Mutating a minibinder against a Marinomonas HepT toxin

A single tyrosine stands among the leucines and small polar residues of this site on the HepT family RNase toxin from a Marinomonas type VII toxin-antitoxin system. The binder, 67 residues long, meets it with two helices. All structures and effects here come from computation, not experiment.

Target: MNDIIDHKIAIIHHSLARIREVYHLAKDRLDTDLTSQDSIIFNLQRACQASVDIANHFNKTLYSKCSKDCRDSYEALHTSGLISTQLALSLQELIDFRSPAIRNEQTLNFEDVKRLVENRLSDFEDFINSIKVLEV

Starting binder: MVKELIERQKEYSRVRKKELASRFMEASSKAGSPEEKEKAAERFEKEDKKLIERSRAIVKRLLKLLQ

Modelled complex:
């Protein structure tokens, strides 16, 4: 029974849907619409955290390990051969983009966020598909 | 018992990934052309995909045993 995993998958799907909706509606105004920017960033953070929670769940179930470092969570799955090198690096990069140091130092470069929305949301779906293959 | 099999699978995957990376690095360093480097990368990707498919299949079976 994977109620925890299914719940986190639903959070990811909902967060991605919200990101796509906001991005589409704000399109030409996005560079100046701070409310839409905040909504996209919040939902990216939600999707990232839910993905980490899934990874940590499998690491705990399979290897009796729990990691506070989000990069370690994806690296363990990669080392075990459960996700590809490209997917692991992509997910780790998404988490690094949200680093508290970046927010604290001054600026989230929203052009980088736009590129993520345009090019990288499928990485979350690829992760979900990789995990669903393991579901019993 | 199942946890021992899970740890063996993890160690096997770790060793095989290192072997694949080493063979790729060797083939890439010996490559005299961009075409040879691309072939080395393609072989690595093909073998890595096979390893992932095998690892997922094994882990899925082990997860069924944990139920």
């Amino acid at each position: 029974m994977n109620d925890i995993i299914d719940h986190k998958i639903a959070i990811i799907h909902h967060s991605l849907a919200r990101i796509r909706e906001v991005y589409h509606l704000a399109k030409d105004r996005l560079d100046t619409d701070l409310t839409s920017q905040d909504s996209i960033i919040f939902n990216l953070q939600r999707a990232c955290q839910a993905s980490v929670d899934i990874a940590n769940h499998f690491n705990k179930t399979l290897y009796s390990k729990c990691s506070k470092d989000c990069r370690d969570s994806y690296e363990a799955l990669h080392t075990s051969g459960l996700i590809s090198t490209q997917l692991a690096l992509s997910l780790q990069e998404l988490i690094d983009f949200r680093s508290p140091a970046i927010r604290n130092e001054q600026t989230l470069n929203f052009e980088d966020v736009k590129r993520l929305v345009e090019n990288r949301l499928s990485d979350f779906e690829d992760f979900i598909n990789s995990i669903k293959v393991l579901e019993v | 018992m199942v946890k021992e099999l899970i740890e063996r699978q993890k160690e096997y995957s770790r060793v095989r990934k290192k072997e694949l990376a080493s063979r790729f690095m060797e083939a890439s360093s010996k490559a005299g052309s961009p075409e040879e480097k691309e072939k080395a990368a393609e072989r690595f990707e093909k073998e890595d995909k096979k390893l992932i498919e095998r690892s997922r299949a094994i882990v899925k079976r082990l997860l069924k045993l944990l139920q």

Each round mutates the parent, the best binder so far, and is judged against it.

1. How do Lys3Arg and Lys17Glu together change binding? They are predicted to erode it severely. In the parent's first helix, Lys3 hydrogen-bonds to the target's Ser64 and Lys17 rests against its His78. The variant cannot be placed reliably, so neither mutation can be singled out.

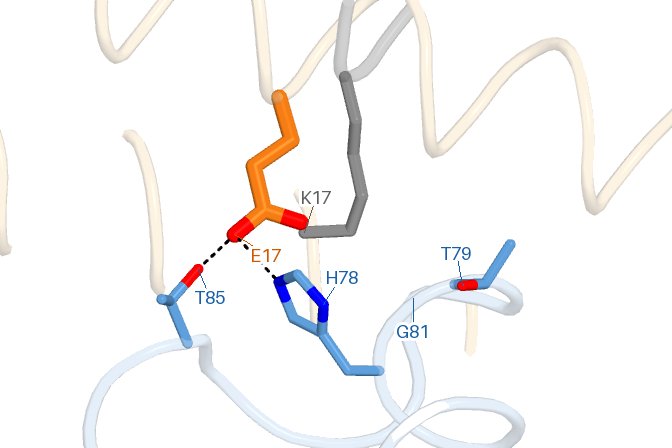
Lys17Glu near the target's His78, Thr79, Gly81 and Thr85, with the old side chain gray, the new one orange and target residues blue. These views use one predicted model apiece and draw its polar contacts as dashes; some don't hold up in repeat predictions, and the text doesn't count them.

2. True or false: Glu7Ser, Lys10Glu and Gln67Trp change binding very little. False; predicted binding deteriorates. In the parent, Glu7 grazes the target's Tyr63, Lys10 lies against it, and the terminal Gln67 touches target Val136. Glutamate might be expected to suit the target's nearby Lys65, but there is no dependable model of the complex to show that.

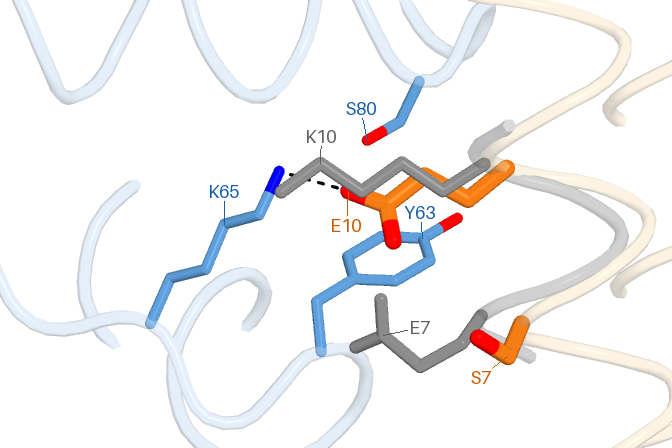
Lys10Glu and Glu7Ser beside the target's Tyr63, Lys65 and Ser80.

3. Does binding get worse or better with Lys17Phe? Much worse, the prediction says. A flexible, charged side chain against the target's His78 becomes a rigid ring, and the binder finds no convincing placement. This spot may need more than a nonpolar surface.

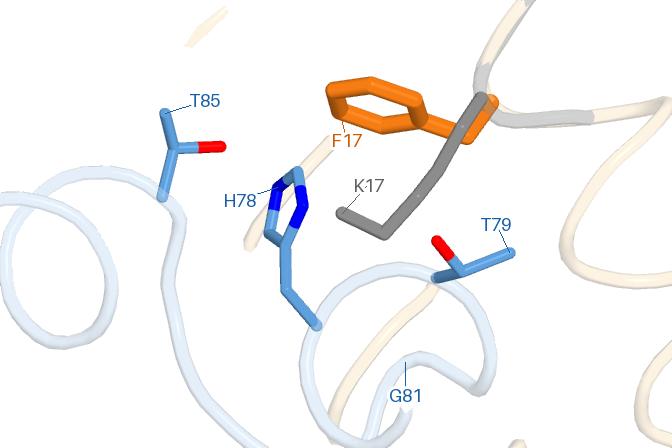
Lys17Phe, laid onto the parent's pose, near the target's His78, Thr79, Gly81 and Thr85.

4. Do Lys10Arg, Lys50Ala and Ile52Val strengthen, weaken or preserve binding? They strengthen it greatly, by this estimate, and this becomes the parent. Arg10 keeps the target's Tyr63 and also reaches its Ser80. On the second helix, Val52 trades target Ser84 for Gly81 and Ile83, while position 50 makes no lasting contact either way.

New hydrogen bonds join binder Gln9 to Tyr63, the Arg14 backbone to that of target Thr79, and Lys17 to the Ile83 backbone, while binder Lys3 and Ser13 lose some. The binder seems to settle differently, though no one mutation can claim the credit.

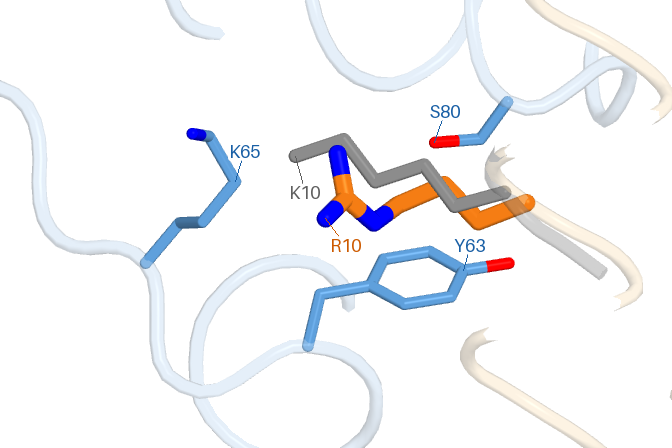
Lys10Arg with the target's Tyr63, Lys65 and Ser80.

5. On this new parent, is Lys17Phe beneficial, detrimental or neutral? Strongly detrimental, as modelled. The ring still touches the target's His78 but cannot replace lysine's hydrogen bond to its Ile83 backbone. Binder Arg14 also loses its backbone bond to target Thr79. Touching the histidine is apparently not enough.

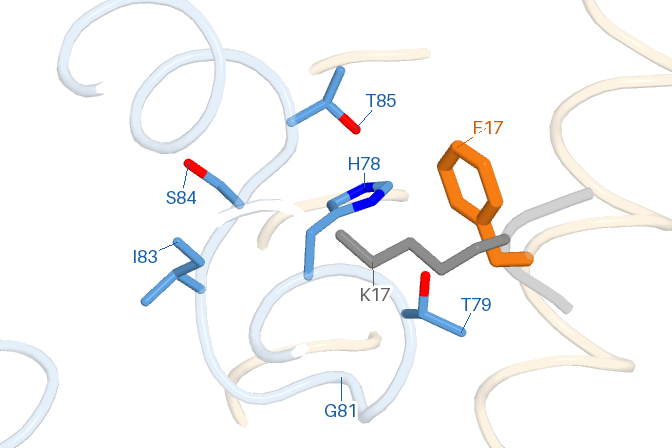
Lys17Phe near the target's His78, Ile83 and Ser84.

6. What does Val59Ile do to binding? It leaves predicted binding about as is, and the parent stays. Valine, on the second helix, touches the target's Leu62, Leu82 and Leu134; isoleucine keeps only Leu134, which binder Arg56 lets go. The lost contacts do not explain the even result.

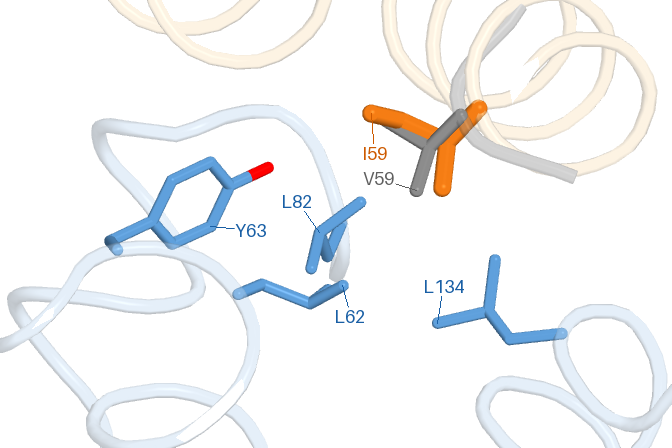
Val59Ile among the target's Leu62, Tyr63, Leu82 and Leu134.

7. True or false: Ser13Asn changes binding very little. True, as computed, so serine stays. Asparagine keeps the hydrogen bond to the target's Ser80 backbone and adds contact with its Gly81. Binder Lys17 and Ser55 gain bonds to the target backbone while Gln9 loses its bonds, and these shifts may cancel.

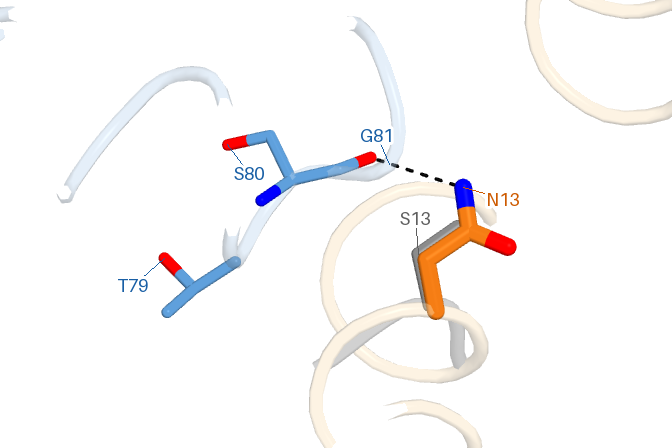
Ser13Asn beside the target's Thr79, Ser80 and Gly81.

8. Is binding worse or better with Asp48Glu? Far worse, in the model. From the second helix, Asp48 hydrogen-bonds to both the backbone and side chain of the target's Thr85. Glutamate has the same charge but is a carbon longer, and no trustworthy pose emerges. The bonds probably depend on aspartate's exact reach.

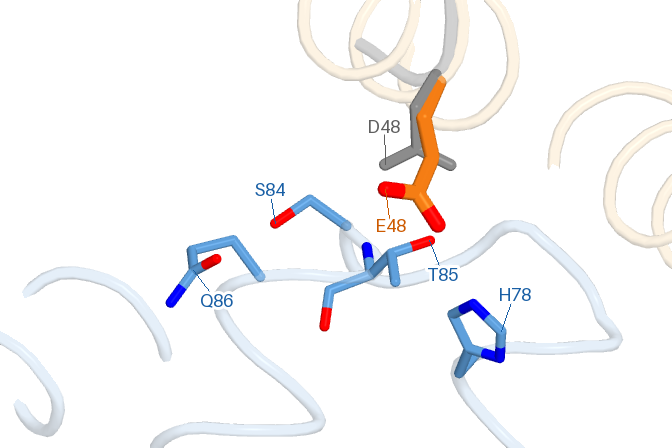
Asp48Glu, laid onto the parent's pose, near the target's Ser84, Thr85 and Gln86.

9. What is your best estimate for Lys17Glu alone? It weakens binding sharply, by this estimate. Glutamate stays against the target's His78 but loses the bond to its Ile83 backbone, and binder Ser13 stops resting on target Ser80. A carboxylate cannot donate a hydrogen bond to a backbone carbonyl, which may be part of the cost.

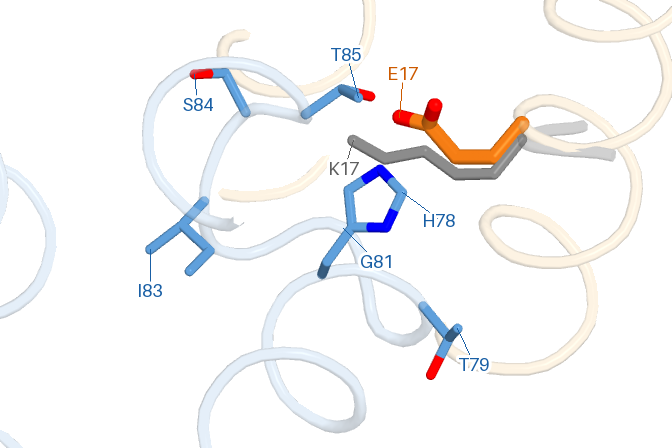
Lys17Glu near the target's His78, Ile83 and Ser84.

10. Which label fits Arg10Asn with Lys17Arg: beneficial, detrimental or neutral? Heavily detrimental, by prediction. Asn10 keeps the target's Tyr63 and gains a hydrogen bond to its Ser80. Arg17 keeps the target Ile83 bond and adds bonds to His78. Binder Gln9 loses its bonds to Tyr63 and Ser80, but the contacts hardly explain so large a fall. Keeping a donor at position 17 evidently guarantees nothing.

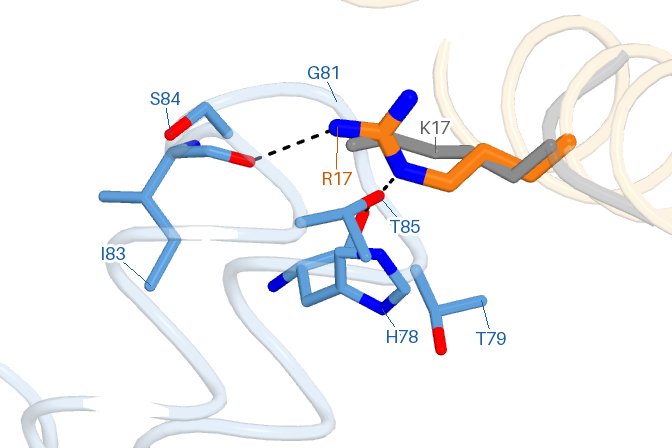
Lys17Arg near the target's His78, Ile83 and Ser84.

11. How does Ile6Phe change binding? It is predicted to boost it, giving a new parent. Isoleucine, early in the first helix, touches only the target's Tyr63, whereas phenylalanine covers its Leu62 too. The broad ring probably suits this nonpolar patch. Binder Arg10 also gains a hydrogen bond to target Ser80, and binder Leu63 shifts from Leu62 to target Leu134.

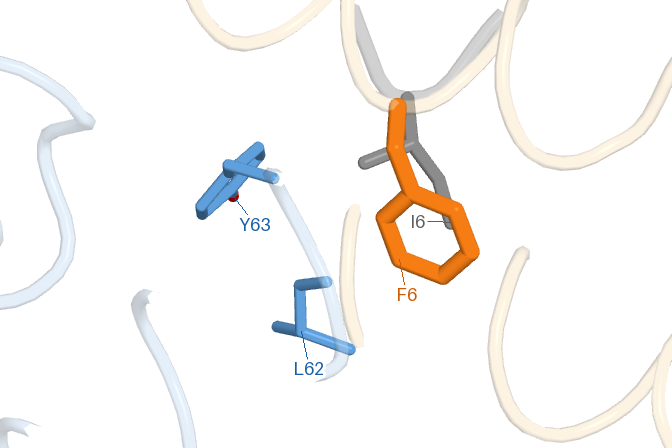
Ile6Phe against the target's Leu62 and Tyr63.

12. True or false: Glu45Leu with Arg56Gln changes binding very little. False; modelled binding improves, and both second-helix mutations are kept. Leu45 brushes the target's Gln86, where glutamate had no stable partner. Gln56 gives up target Ser130 but keeps the bond to the Leu82 backbone and the packing on Leu82, Val133 and Leu134. A neutral side chain may sit more easily in these greasy surroundings, but either mutation could be responsible.

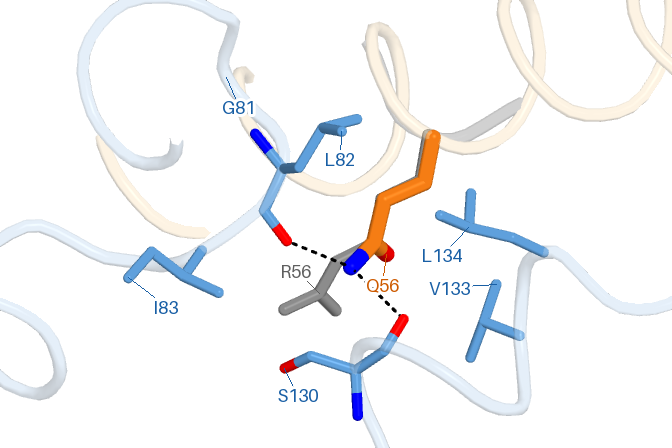
Arg56Gln near the target's Leu82, Ser130, Val133 and Leu134.

13. Does Leu63Gly make binding worse or better? Worse, the model suggests. This leucine, late in the binder's second helix, lies against the target's Leu134; glycine merely skims its Val136. Losing the side chain likely uncovers nonpolar surface, and glycine may also loosen the helix.

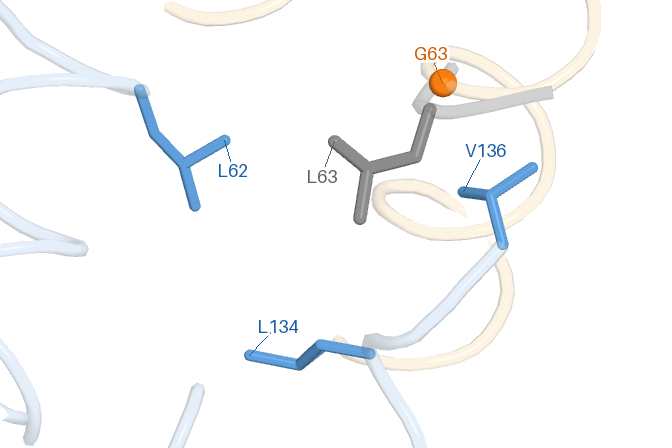
Leu63Gly near the target's Leu62, Leu134 and Val136.

14. Does Leu63Met strengthen, weaken or preserve binding? It preserves it, by this estimate, and leucine stays. Methionine leaves the target's Leu134 for its Phe58 and Leu62. One hydrophobic contact seems about as good as another here.

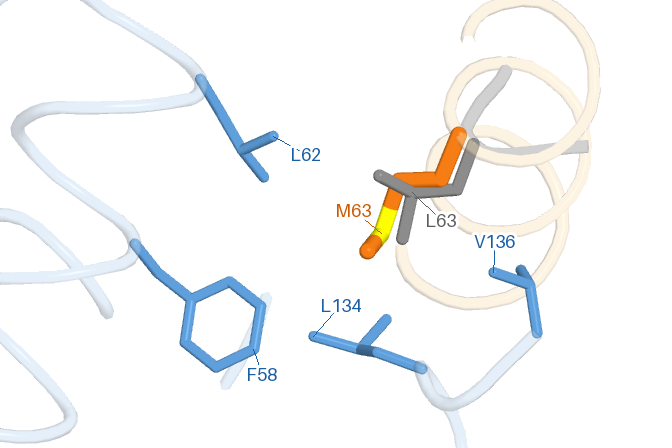
Leu63Met among the target's Phe58, Leu62, Leu134 and Val136.

15. Are Phe6Leu, Gln9Lys and Lys17Ala together beneficial, detrimental or neutral? Very detrimental, as computed. Leu6 loses the target's Leu62 and only grazes its Tyr63. Lys9 lacks glutamine's hydrogen bonds to target Tyr63 and Ser80. Ala17 falls short of target His78 and Ile83, both of which lysine bonds to in the parent. Binder Ser13 and Arg14 lose bonds too, so the damage spans much of the first helix and cannot be apportioned.

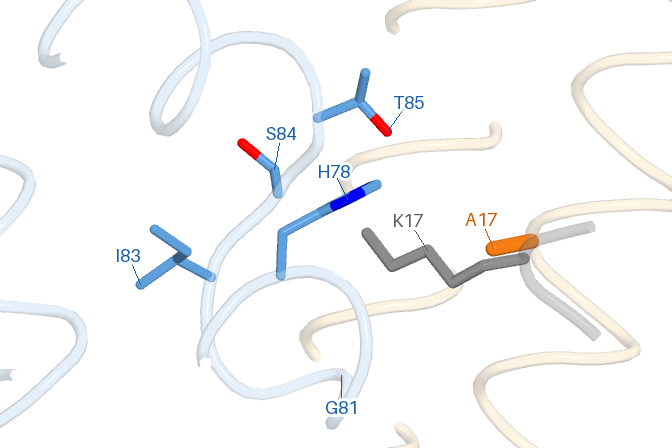
Lys17Ala near the target's His78, Gly81 and Ile83.

16. What does Lys3Ala do to binding? It leaves it essentially unchanged in the model, and the parent stands. Lysine's hydrogen bond to the target's Thr61 backbone disappears with nothing in its place. Lying at the helix tip, that bond is probably exposed to water and worth little.

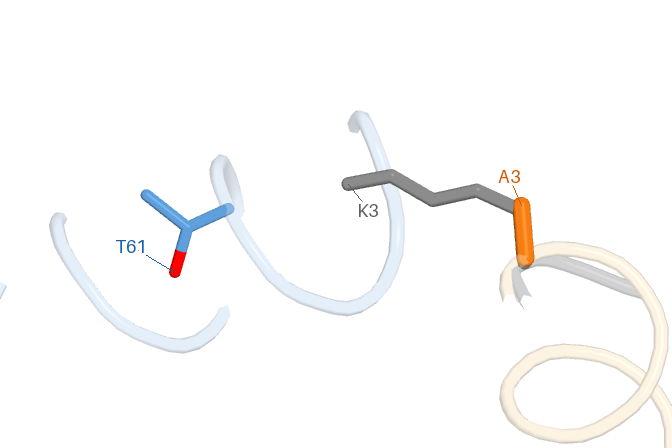
Lys3Ala beside the target's Thr61.

17. True or false: Phe6Leu, Lys17His and Gln56Lys change binding very little. False; predicted binding deteriorates badly. Leu6 again loses the target's Leu62. His17 touches target His78 but bonds to neither it nor Ile83. Lys56 bonds to target Ser130 instead of the Leu82 backbone and leaves Val133 and Leu134. Any of these losses could contribute.

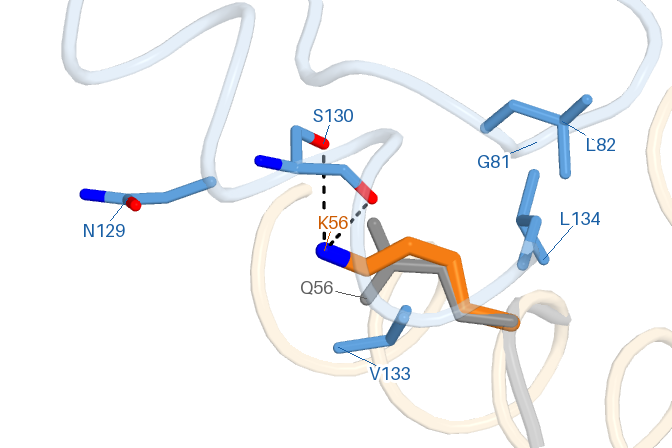
Gln56Lys near the target's Leu82, Ser130, Val133 and Leu134.

18. Is binding worse or better with Met25Arg, Lys37Arg and Leu63Ile? Most likely neither, by prediction, so the parent stays. Binder positions 25 and 37 have no persistent contact with the target before or after. Ile63 exchanges the target's Leu134 for its Leu62 and Val136, consistent with a position that accepts various sizeable hydrophobic side chains.

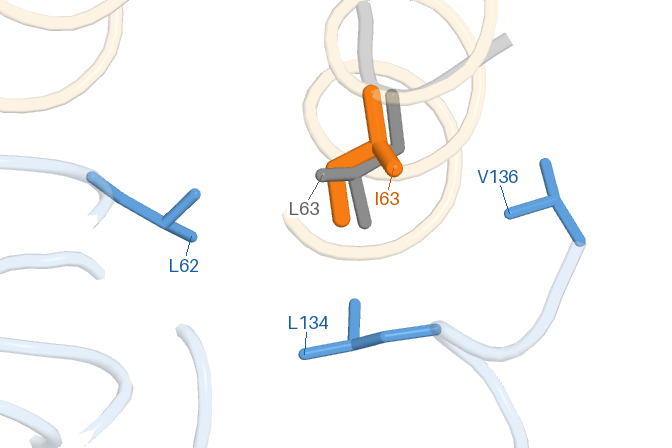
Leu63Ile near the target's Leu62, Leu134 and Val136.

The best design overall comes from round 12 and carries Ile6Phe, Lys10Arg, Glu45Leu, Lys50Ala, Ile52Val and Arg56Gln. Its interface is confidently modelled, and it is predicted to bind far better than the start.

Final binder: MVKELFERQREYSRVRKKELASRFMEASSKAGSPEEKEKAAERFLKEDKALVERSQAIVKRLLKLLQ

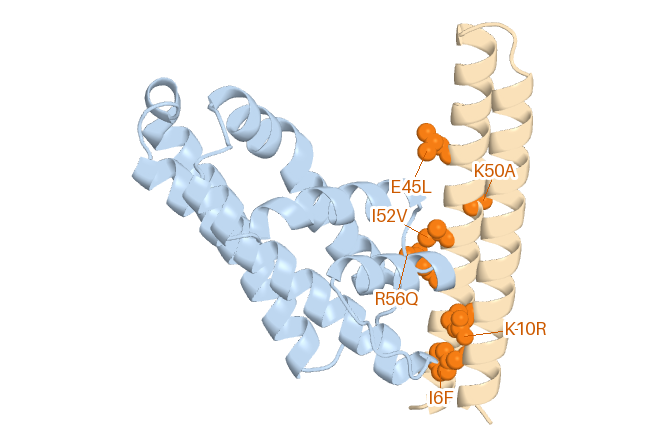
The final complex, with the target pale blue, the binder pale orange and side chains that differ from the start as orange spheres.

For this target, the predictions favor nonpolar cover combined with precisely placed polar groups. On the first helix, they favor phenylalanine at 6 over the target's Leu62 and Tyr63, and lysine at 17 by its His78 and Ile83. Every variant replacing that lysine fares far worse, though only phenylalanine and glutamate are tried alone. Binder Gln9 and Arg10 bridge target Tyr63 and Ser80, but neither is mutated in isolation.

On the second helix, the predictions favor a short aspartate at 48 against target Thr85 and hydrophobic side chains at 59 and 63 facing the target's leucines. Val52 and Gln56 belong to successful combinations, with their own shares unknown. Position 3 tolerates alanine, and 13 asparagine. The changes to avoid are replacing Lys17, lengthening Asp48 and stripping binder position 63 to glycine.